The binder covered a helix and the neighbouring strand edge of a DUF1636 domain-containing protein from Alphaproteobacteria, a surface mixing hydrophobic side chains, charged groups and exposed backbone. Every structure here came from a model, and the effects on binding were predicted from those interfaces rather than measured.

Target sequence: MSLYLQICQSCLPVEDKTLPDDAAFMNLQAALQTAGFEARIVSAPCLGVCSAPTSLTLQSEKRASYIFKDIDLKRDQADIIATCRLYLDSDNGWIEDARECGRLRHLLHAKIPAI

Starting nanobody (VHH): QVQLVESGGGSVQAGGSLRLSCAASGNISSIVLMGWFRQAPGKEREGVAALNTDYGNTYYADSVKGRFTVSLDNAKNTVYLQMNSLKPEDTALYYCAASNFDYYKGRLKDKFYLYWGQGTQVTVSA

Folding the sequences together gives this model.
Amino acid sequence: MSLYLQICQSCLPVEDKTLPDDAAFMNLQAALQTAGFEARIVSAPCLGVCSAPTSLTLQSEKRASYIFKDIDLKRDQADIIATCRLYLDSDNGWIEDARECGRLRHLLHAKIPAI
Amino acid sequence: QVQLVESGGGSVQAGGSLRLSCAASGNISSIVLMGWFRQAPGKEREGVAALNTDYGNTYYADSVKGRFTVSLDNAKNTVYLQMNSLKPEDTALYYCAASNFDYYKGRLKDKFYLYWGQGTQVTVSA
Repeated sequence: MSLYLQICQSCLPVEDKTLPDDAAFMNLQAALQTAGFEARIVSAPCLGVCSAPTSLTLQSEKRASYIFKDIDLKRDQADIIATCRLYLDSDNGWIEDARECGRLRHLLHAKIPAI
Repeated sequence: QVQLVESGGGSVQAGGSLRLSCAASGNISSIVLMGWFRQAPGKEREGVAALNTDYGNTYYADSVKGRFTVSLDNAKNTVYLQMNSLKPEDTALYYCAASNFDYYKGRLKDKFYLYWGQGTQVTVSA
């Protein structure tokens, strides 16, 4: 079962935030590979969270879907990895105890139950 | 690991056509982007074409638009590069490459590709 991460490529600039650069994307790709995840990472069009870039989705077949806001790919790499692990370890992707997600537990924009 | 094997290279006169194939095998479930690169003697390797394997979107370098077409046969895990109206400047070693990462600025940049074939030679004579 593949993990699917979508990262917004075109959010409007926000005064105090930087859009991801090439290195940030490369480092996340390498970190997910090193962590052993079977993951696909895709630049996505606007996810509707333009005031709080960067947004990131966490999705998999028959699991809940998560949208996070204010992600900093450089700062949040370890917390993204930890969140992916908790997500995959759950039966339906619903993370009940988010303490191990670190900063991501405070960046949740939406979660959508599995159908 | 992913293994990529190119085939279909050869010699052709200007104006001719060739079709390159790249068969992917191994642990391919996370691959989302496949691309073709080329390197002429004394030049840097450059991106030629790329295809997103989930949605089928294709991307081309300006120098080959309208002449080259990249396509995917999912059943065979094989990507193709149809090269038409070939010119002597298309002469190069052509590589297939793959990635688990589809970054919109990196689709034709070799540093974003994880897996590489050994290359197949294309020679176009005047």

Residues are numbered sequentially along each chain, not by an antibody scheme. In the starting design, CDR3 paired its backbone with the target strand at I41 and S43 and lay against the target helix at D22, F25, M26 and Q29. CDR1 and CDR2 met the strand around target R40. All edits were in the binder, and each candidate was built from and compared with the best design so far.

## Candidate 1: F101L + L114Q

In CDR3, F101 rested against target F25, Q29 and I41, while L114 only grazed target Q29 and Q33. The pair was predicted to strengthen binding greatly, and both edits were carried forward. L101 kept the same neighbours with a smaller side chain, which may have fitted better between helix and strand. Q114 lay against target Q29 and hydrogen-bonded to Q33, a plausible match for this polar patch. Either edit could have driven the gain.

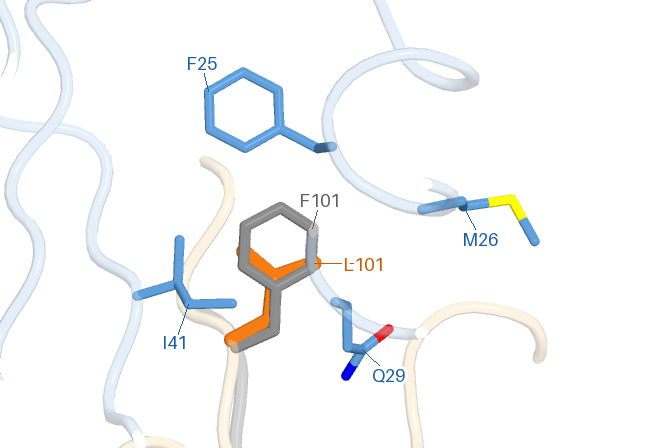
F101L beside target F25, M26, Q29 and I41, with the old side chain gray, the new one orange and target residues blue. Only one of the repeated predictions is pictured each time, with dashes for its possible hydrogen bonds; the text counts only contacts that most of the models share.

## Candidate 2: Y103R + Y104F

CDR3's Y103 hydrogen-bonded to target D22, including its backbone, and packed against D22 and F25. Y104 contacted target Q9 and S43. Replacing both was computed to be highly unfavorable. No reliable pose emerged. Arginine might have paired with the aspartate, but the edits removed an aromatic ring and both hydroxyls, which may have helped seat the loop.

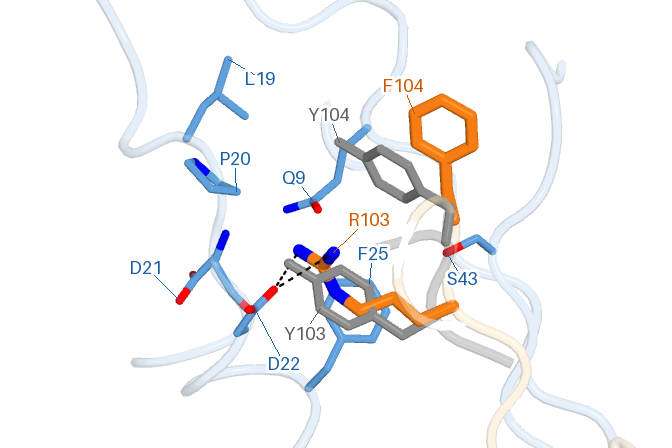
Y103R + Y104F with target Q9, D22, F25 and S43.

## Candidate 3: V32T + Y103V

V32 in CDR1 lay against target R40 and V42, and Y103 spanned target D22 and F25. Binding was predicted to weaken sharply. T32 retained only R40 and V103 only F25. The loop also loosened nearby: D102 lost a hydrogen bond to target S43, and Y104 its packing on Q9 and S43. Valine probably lacked tyrosine's reach, while polar threonine may have suited target V42 poorly.

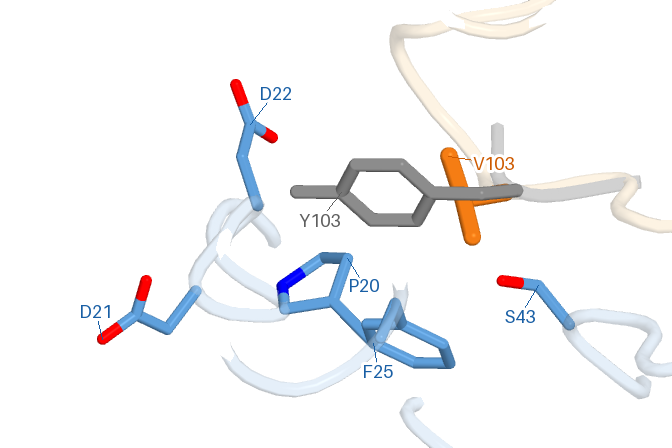
Y103V near target D22, F25 and S43.

## Candidate 4: D54R + F112W

D54 in CDR2 formed a salt bridge with target R40, and F112 in CDR3 covered target D22 and M26. These edits were predicted to weaken binding severely. The model could not place the binder with confidence. Charge reversal beside target R40 was a likely cause, though tryptophan could also have crowded the helix.

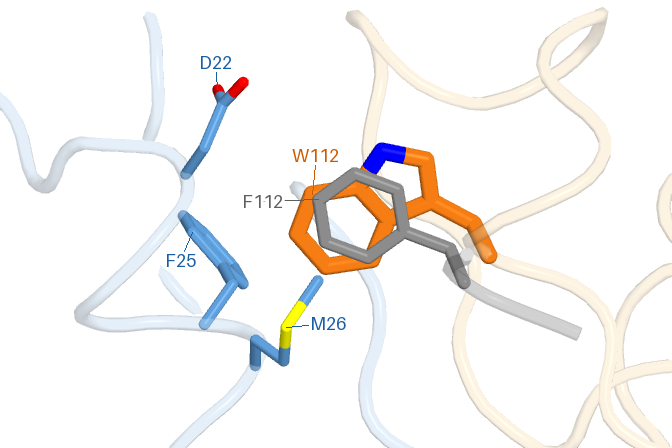
F112W beside target D22, F25 and M26.

## Candidate 5: N27R + L101Y

CDR1's N27 hydrogen-bonded to target E38, and L101 sat among target F25, Q29 and I41. The result was computed to be very unfavorable, with no dependable pose. Tyrosine may have been too bulky and polar for leucine's site, but the arginine's contribution could not be separated.

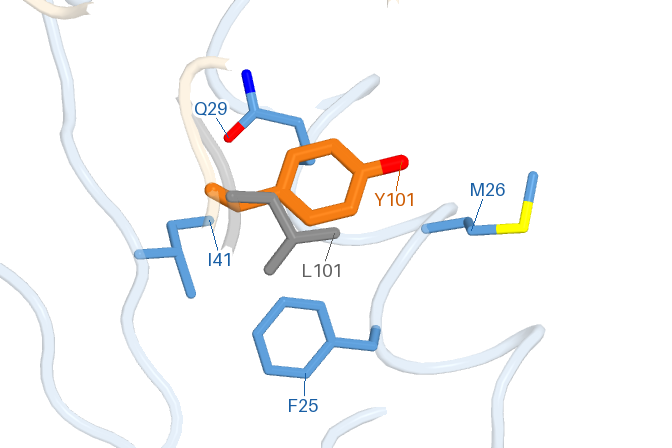
L101Y with target F25, M26, Q29 and I41.

## Candidate 6: L101H + F112Y

Both CDR3 residues faced the target helix, L101 at F25 and Q29, and F112 at D22 and M26. A large weakening of binding was predicted, and the binder's placement became uncertain. Each edit brought a polar group into a largely hydrophobic contact, where shedding water may have been costly.

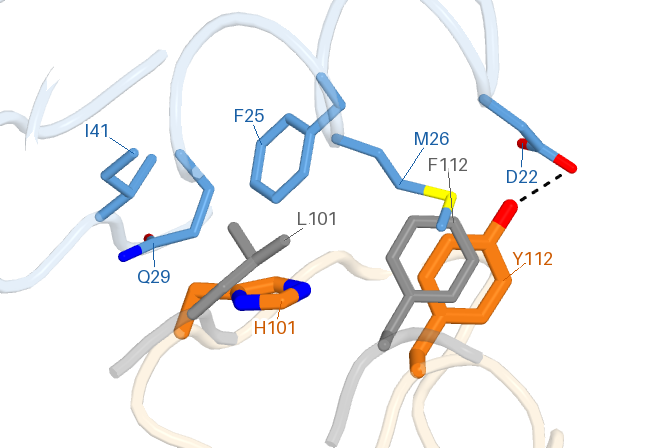
L101H + F112Y against target D22, F25, M26, Q29 and I41.

## Candidate 7: V32A + D54E

V32 and D54 both met target R40, by packing and a salt bridge respectively, and V32 also touched V42. This combination was computed to be unfavorable. E54 preserved the bridge, and binder S29 gained a hydrogen bond to target S2, but A32 no longer reached V42. That lost hydrophobic contact was the most visible explanation, although glutamate's extra flexibility may have added a cost.

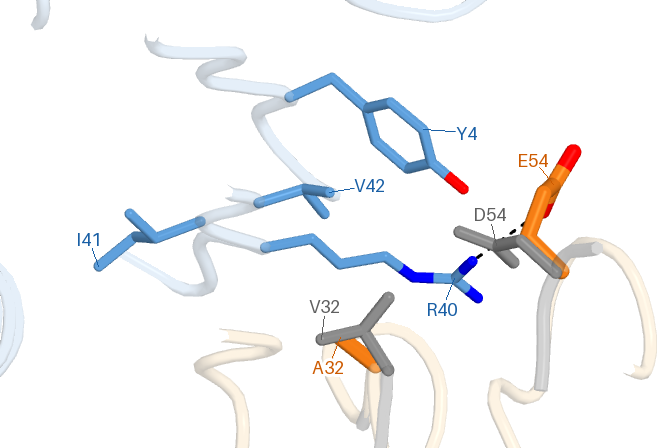
V32A + D54E around target Y4, R40, I41 and V42.

## Candidate 8: S29G + D102P

S29 in CDR1 hydrogen-bonded to target E38. D102 in CDR3 paired its backbone with target I41 and S43 and rested on V42. The prediction was for much weaker binding, and no trustworthy pose was found. Proline has no backbone NH to donate, so it probably disrupted the strand pairing, while glycine removed the serine hydroxyl.

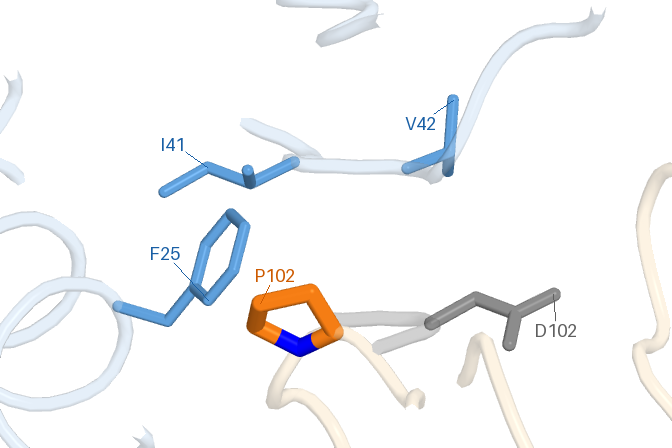
D102P beside target F25, I41 and V42.

## Candidate 9: N27K + N100R

N27 hydrogen-bonded to target E38. N100 in CDR3 did so to target Q29 and the backbones of A39 and I41. Together the edits were predicted to strengthen binding, and both were carried forward.

R100 kept the backbone bond to target I41, lay along Q29 and Q33, and hydrogen-bonded to the F37 backbone. K27 hardly reached target E38. Binder S29 and Y115 gained hydrogen bonds to target S2 and Q33, respectively, while Q114 lost its bond to Q33, K109 its salt bridge to D22 and Y104 its packing on S43. Arginine's long reach was the likelier benefit, although neither edit was tried alone.

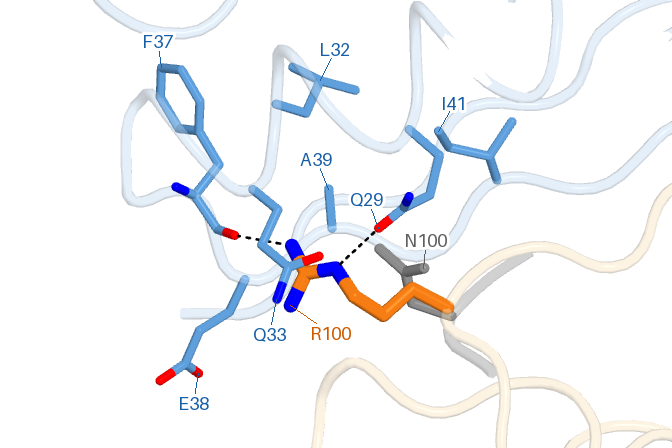
N100R among target Q29, Q33, F37, A39 and I41.

## Candidate 10: I31T + R100K

I31 in CDR1 only brushed target R40, whereas R100 contacted target Q29, Q33, F37 and I41. The change was computed to be unfavorable. T31 remained marginal, K100 kept just the backbone bond to I41, and binder Y115 let go of target Q33. Positive charge alone seemed insufficient, perhaps because lysine lacks arginine's broad, flat hydrogen-bonding group.

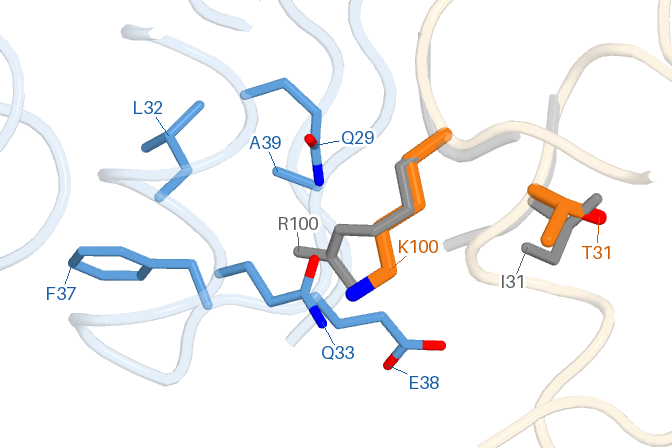
R100K + I31T with target Q29, Q33, F37 and E38.

## Candidate 11: D102F + K109G

In CDR3, D102 paired with the target strand and touched V42, while K109 by now scarcely met target D22. Binding was predicted to weaken markedly. Yet F102 retained the aspartate's contacts. G109 made no lasting contact, binder S29 lost its bond to target S2, and Y104 left target Q9. These modest losses did not readily explain so large an effect.

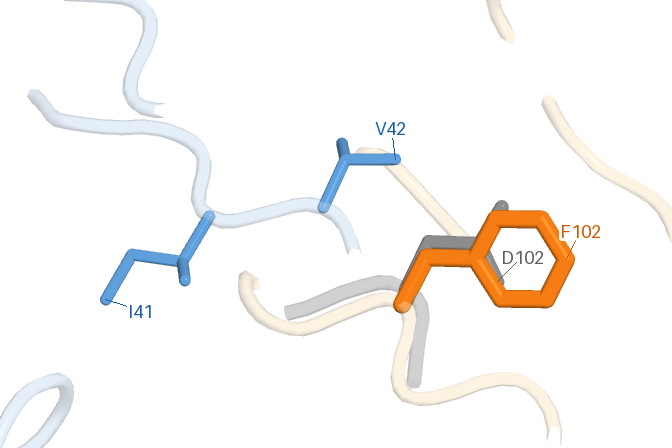
D102F next to target I41 and V42.

## Candidate 12: S29D + R100N

Binder S29 hydrogen-bonded to target S2 and E38, and R100 stretched along the helix to target F37. The pair was predicted to weaken binding. D29 lost those bonds, possibly repelled by the acidic E38. N100 recovered its earlier bonds to target Q29 and A39 but did not reach Q33 or F37. Either change could have been responsible.

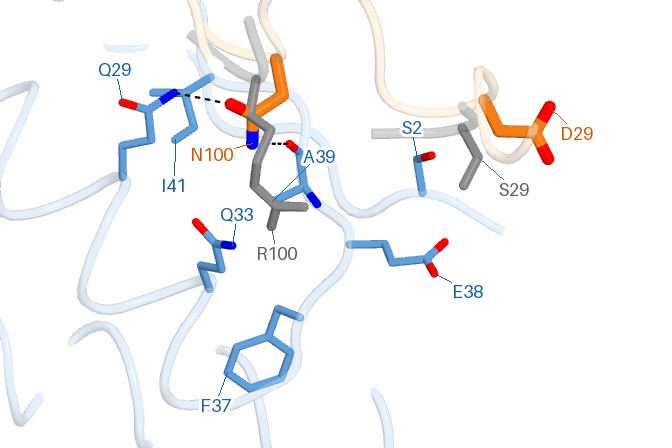
R100N + S29D with target S2, Q29, Q33, F37, E38 and A39.

## Candidate 13: S30Y + R100L

S30 in CDR1 lay against target E38, and R100 combined packing on target Q29 and Q33 with a bond to F37. The edits were computed to be strongly unfavorable. Y30 still touched E38, but binder S29 lost its bonds to target S2 and E38, suggesting that the ring displaced CDR1. L100 kept Q29 and I41 but gave up Q33 and F37. Gains elsewhere, including K109's restored salt bridge to target D22, apparently did not compensate.

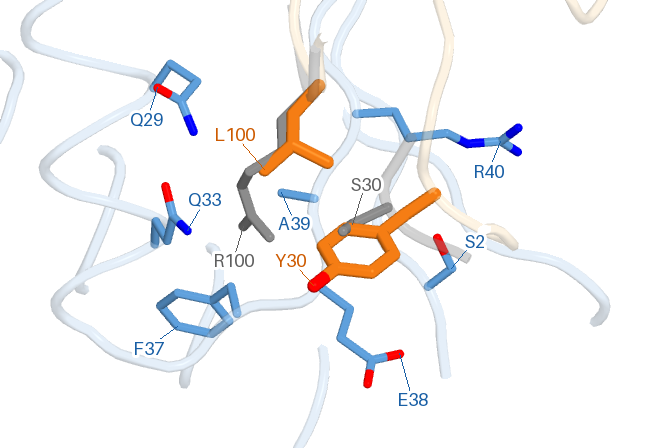
R100L + S30Y near target S2, Q29, Q33, F37 and E38.

## Candidate 14: S29A + L101F

Binder S29 linked CDR1 to target S2 and E38, and L101 nestled against target F25, Q29 and I41. Binding was predicted to weaken greatly, with no convincing pose. Phenylalanine had been accommodated in the starting design, so its bulk alone was an incomplete explanation. Losing the serine hydroxyl may have added to the cost.

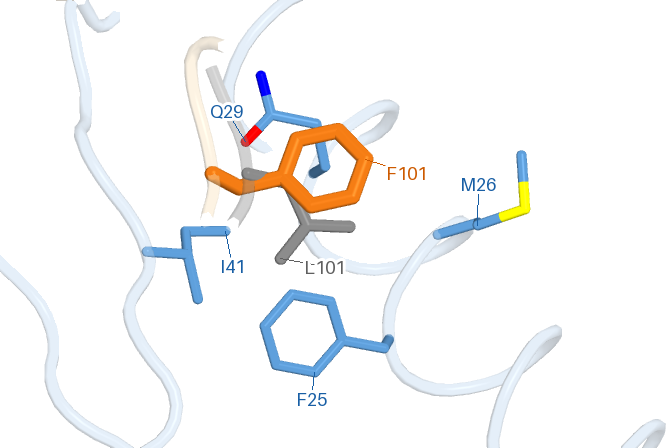
L101F among target F25, M26, Q29 and I41.

## Candidate 15: S30K + Y115G

S30 touched target E38, and Y115 in CDR3 hydrogen-bonded to target Q33. This candidate was computed to be far less favorable. K30 rested on E38 without forming a salt bridge, and G115 had no stable contact. Binder R100 picked up a bond to target Q33, but S29 lost its bonds to target S2 and E38, and L101 left target Q29. A larger residue at 30 may again have disturbed CDR1, while glycine may have loosened CDR3's base.

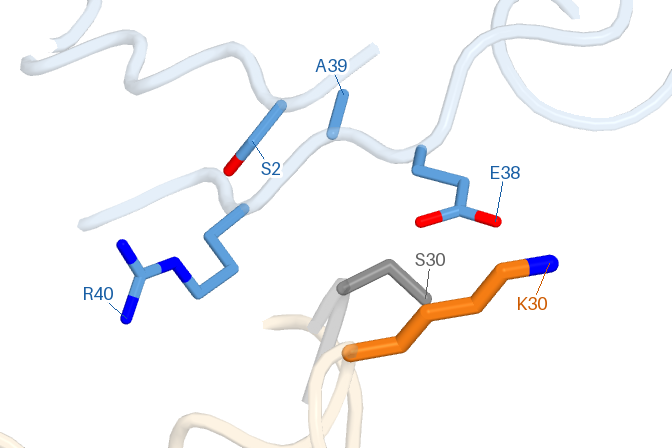
S30K beside target S2, E38, A39 and R40.

## Candidate 16: R100T + L101F

These CDR3 neighbours shared target Q29 and I41, with R100 extending to Q33 and F37, and L101 to F25. Changing both was predicted to weaken binding substantially. T100 hydrogen-bonded to Q29 and kept the I41 pairing but fell short of Q33 and F37. F101 touched the same residues as leucine, so any cost there probably lay in the quality of the fit.

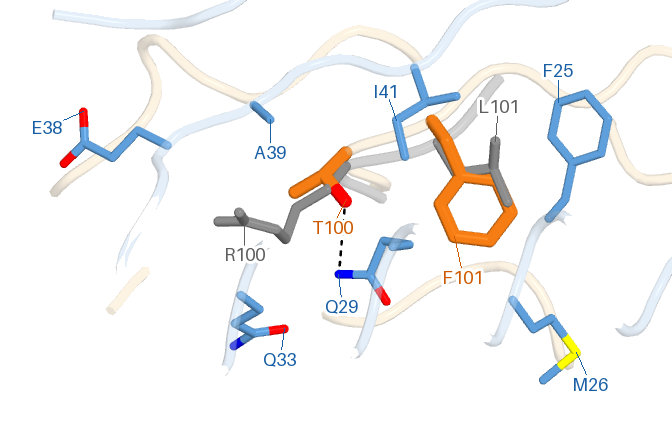
R100T + L101F with target F25, Q29, Q33 and I41.

## Candidate 17: R100S + F112Y

R100 reached target Q33 and F37, while F112 covered target D22 and M26. The computed effect was unfavorable. S100 bonded to target Q29 and I41 but lost the more distant contacts. Y112 kept its packing and gained a hydrogen bond to D22, while binder Y103 lost one to that residue and K111 left target M26. Tyrosine at 112 could thus be accommodated, but may merely have traded contacts with its neighbours.

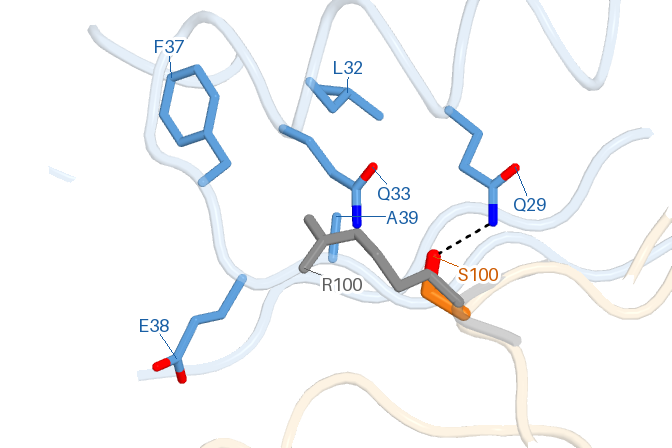
R100S near target Q29, Q33, F37 and A39.

## Candidate 18: D54P + R100T

D54 held the salt bridge to target R40, and R100 ran past target Q29 and Q33 to F37. Weaker binding was predicted. P54 gave up the bridge and packed on target V42, and binder Y55 gained contacts with target Q6 and P45. T100 again missed Q33 and F37, while binder S29 and S30 came away from target E38. The new packing apparently did not repay the lost contacts.

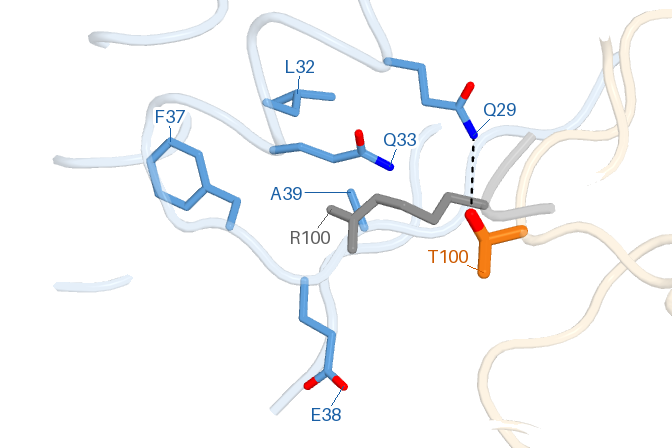
R100T beside target Q29, Q33, F37 and A39.

## The final design

Candidate 9 was the best overall. It carried N27K + N100R + F101L + L114Q, had a confidently modelled interface, and was predicted to bind far more strongly than the starting design.

Final sequence: QVQLVESGGGSVQAGGSLRLSCAASGKISSIVLMGWFRQAPGKEREGVAALNTDYGNTYYADSVKGRFTVSLDNAKNTVYLQMNSLKPEDTALYYCAASRLDYYKGRLKDKFYQYWGQGTQVTVSA

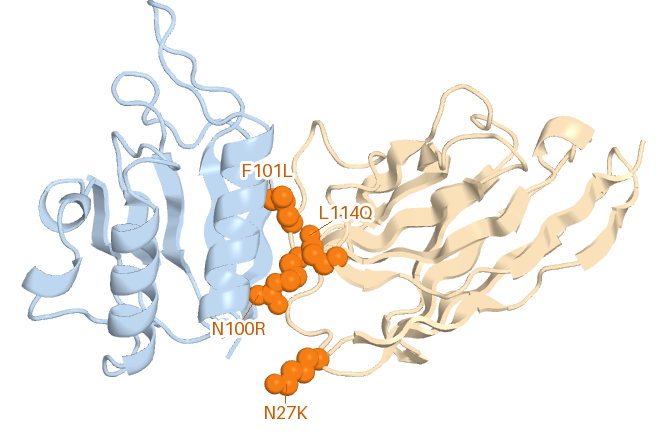
The whole final complex, with the target pale blue, the binder pale orange and side chains that differ from the start as orange spheres.

## What this target wants

Because edits came in pairs, preferences at single positions remain inferences. The predictions favored a CDR3 that paired its backbone with target I41 and S43 through binder positions 100, 102 and 104. On the helix side, they favored arginine at 100, long enough to reach target Q33 and F37, and leucine at 101, against target F25 and I41. Binder Y103, K111 and F112 supplied polar partners for target D22 and packing over F25 and M26, while Q114 and Y115 met the target's glutamines.

Along the strand, the predictions favored small serines at binder 29 and 30 near target E38, a hydrophobic valine at 32 against target V42, and an aspartate at 54 facing target R40. They disfavored designs with proline in the paired backbone, positive charge opposite R40, rings at 101, bulky residues at 30, or the loss of R100, Y103 or Y115.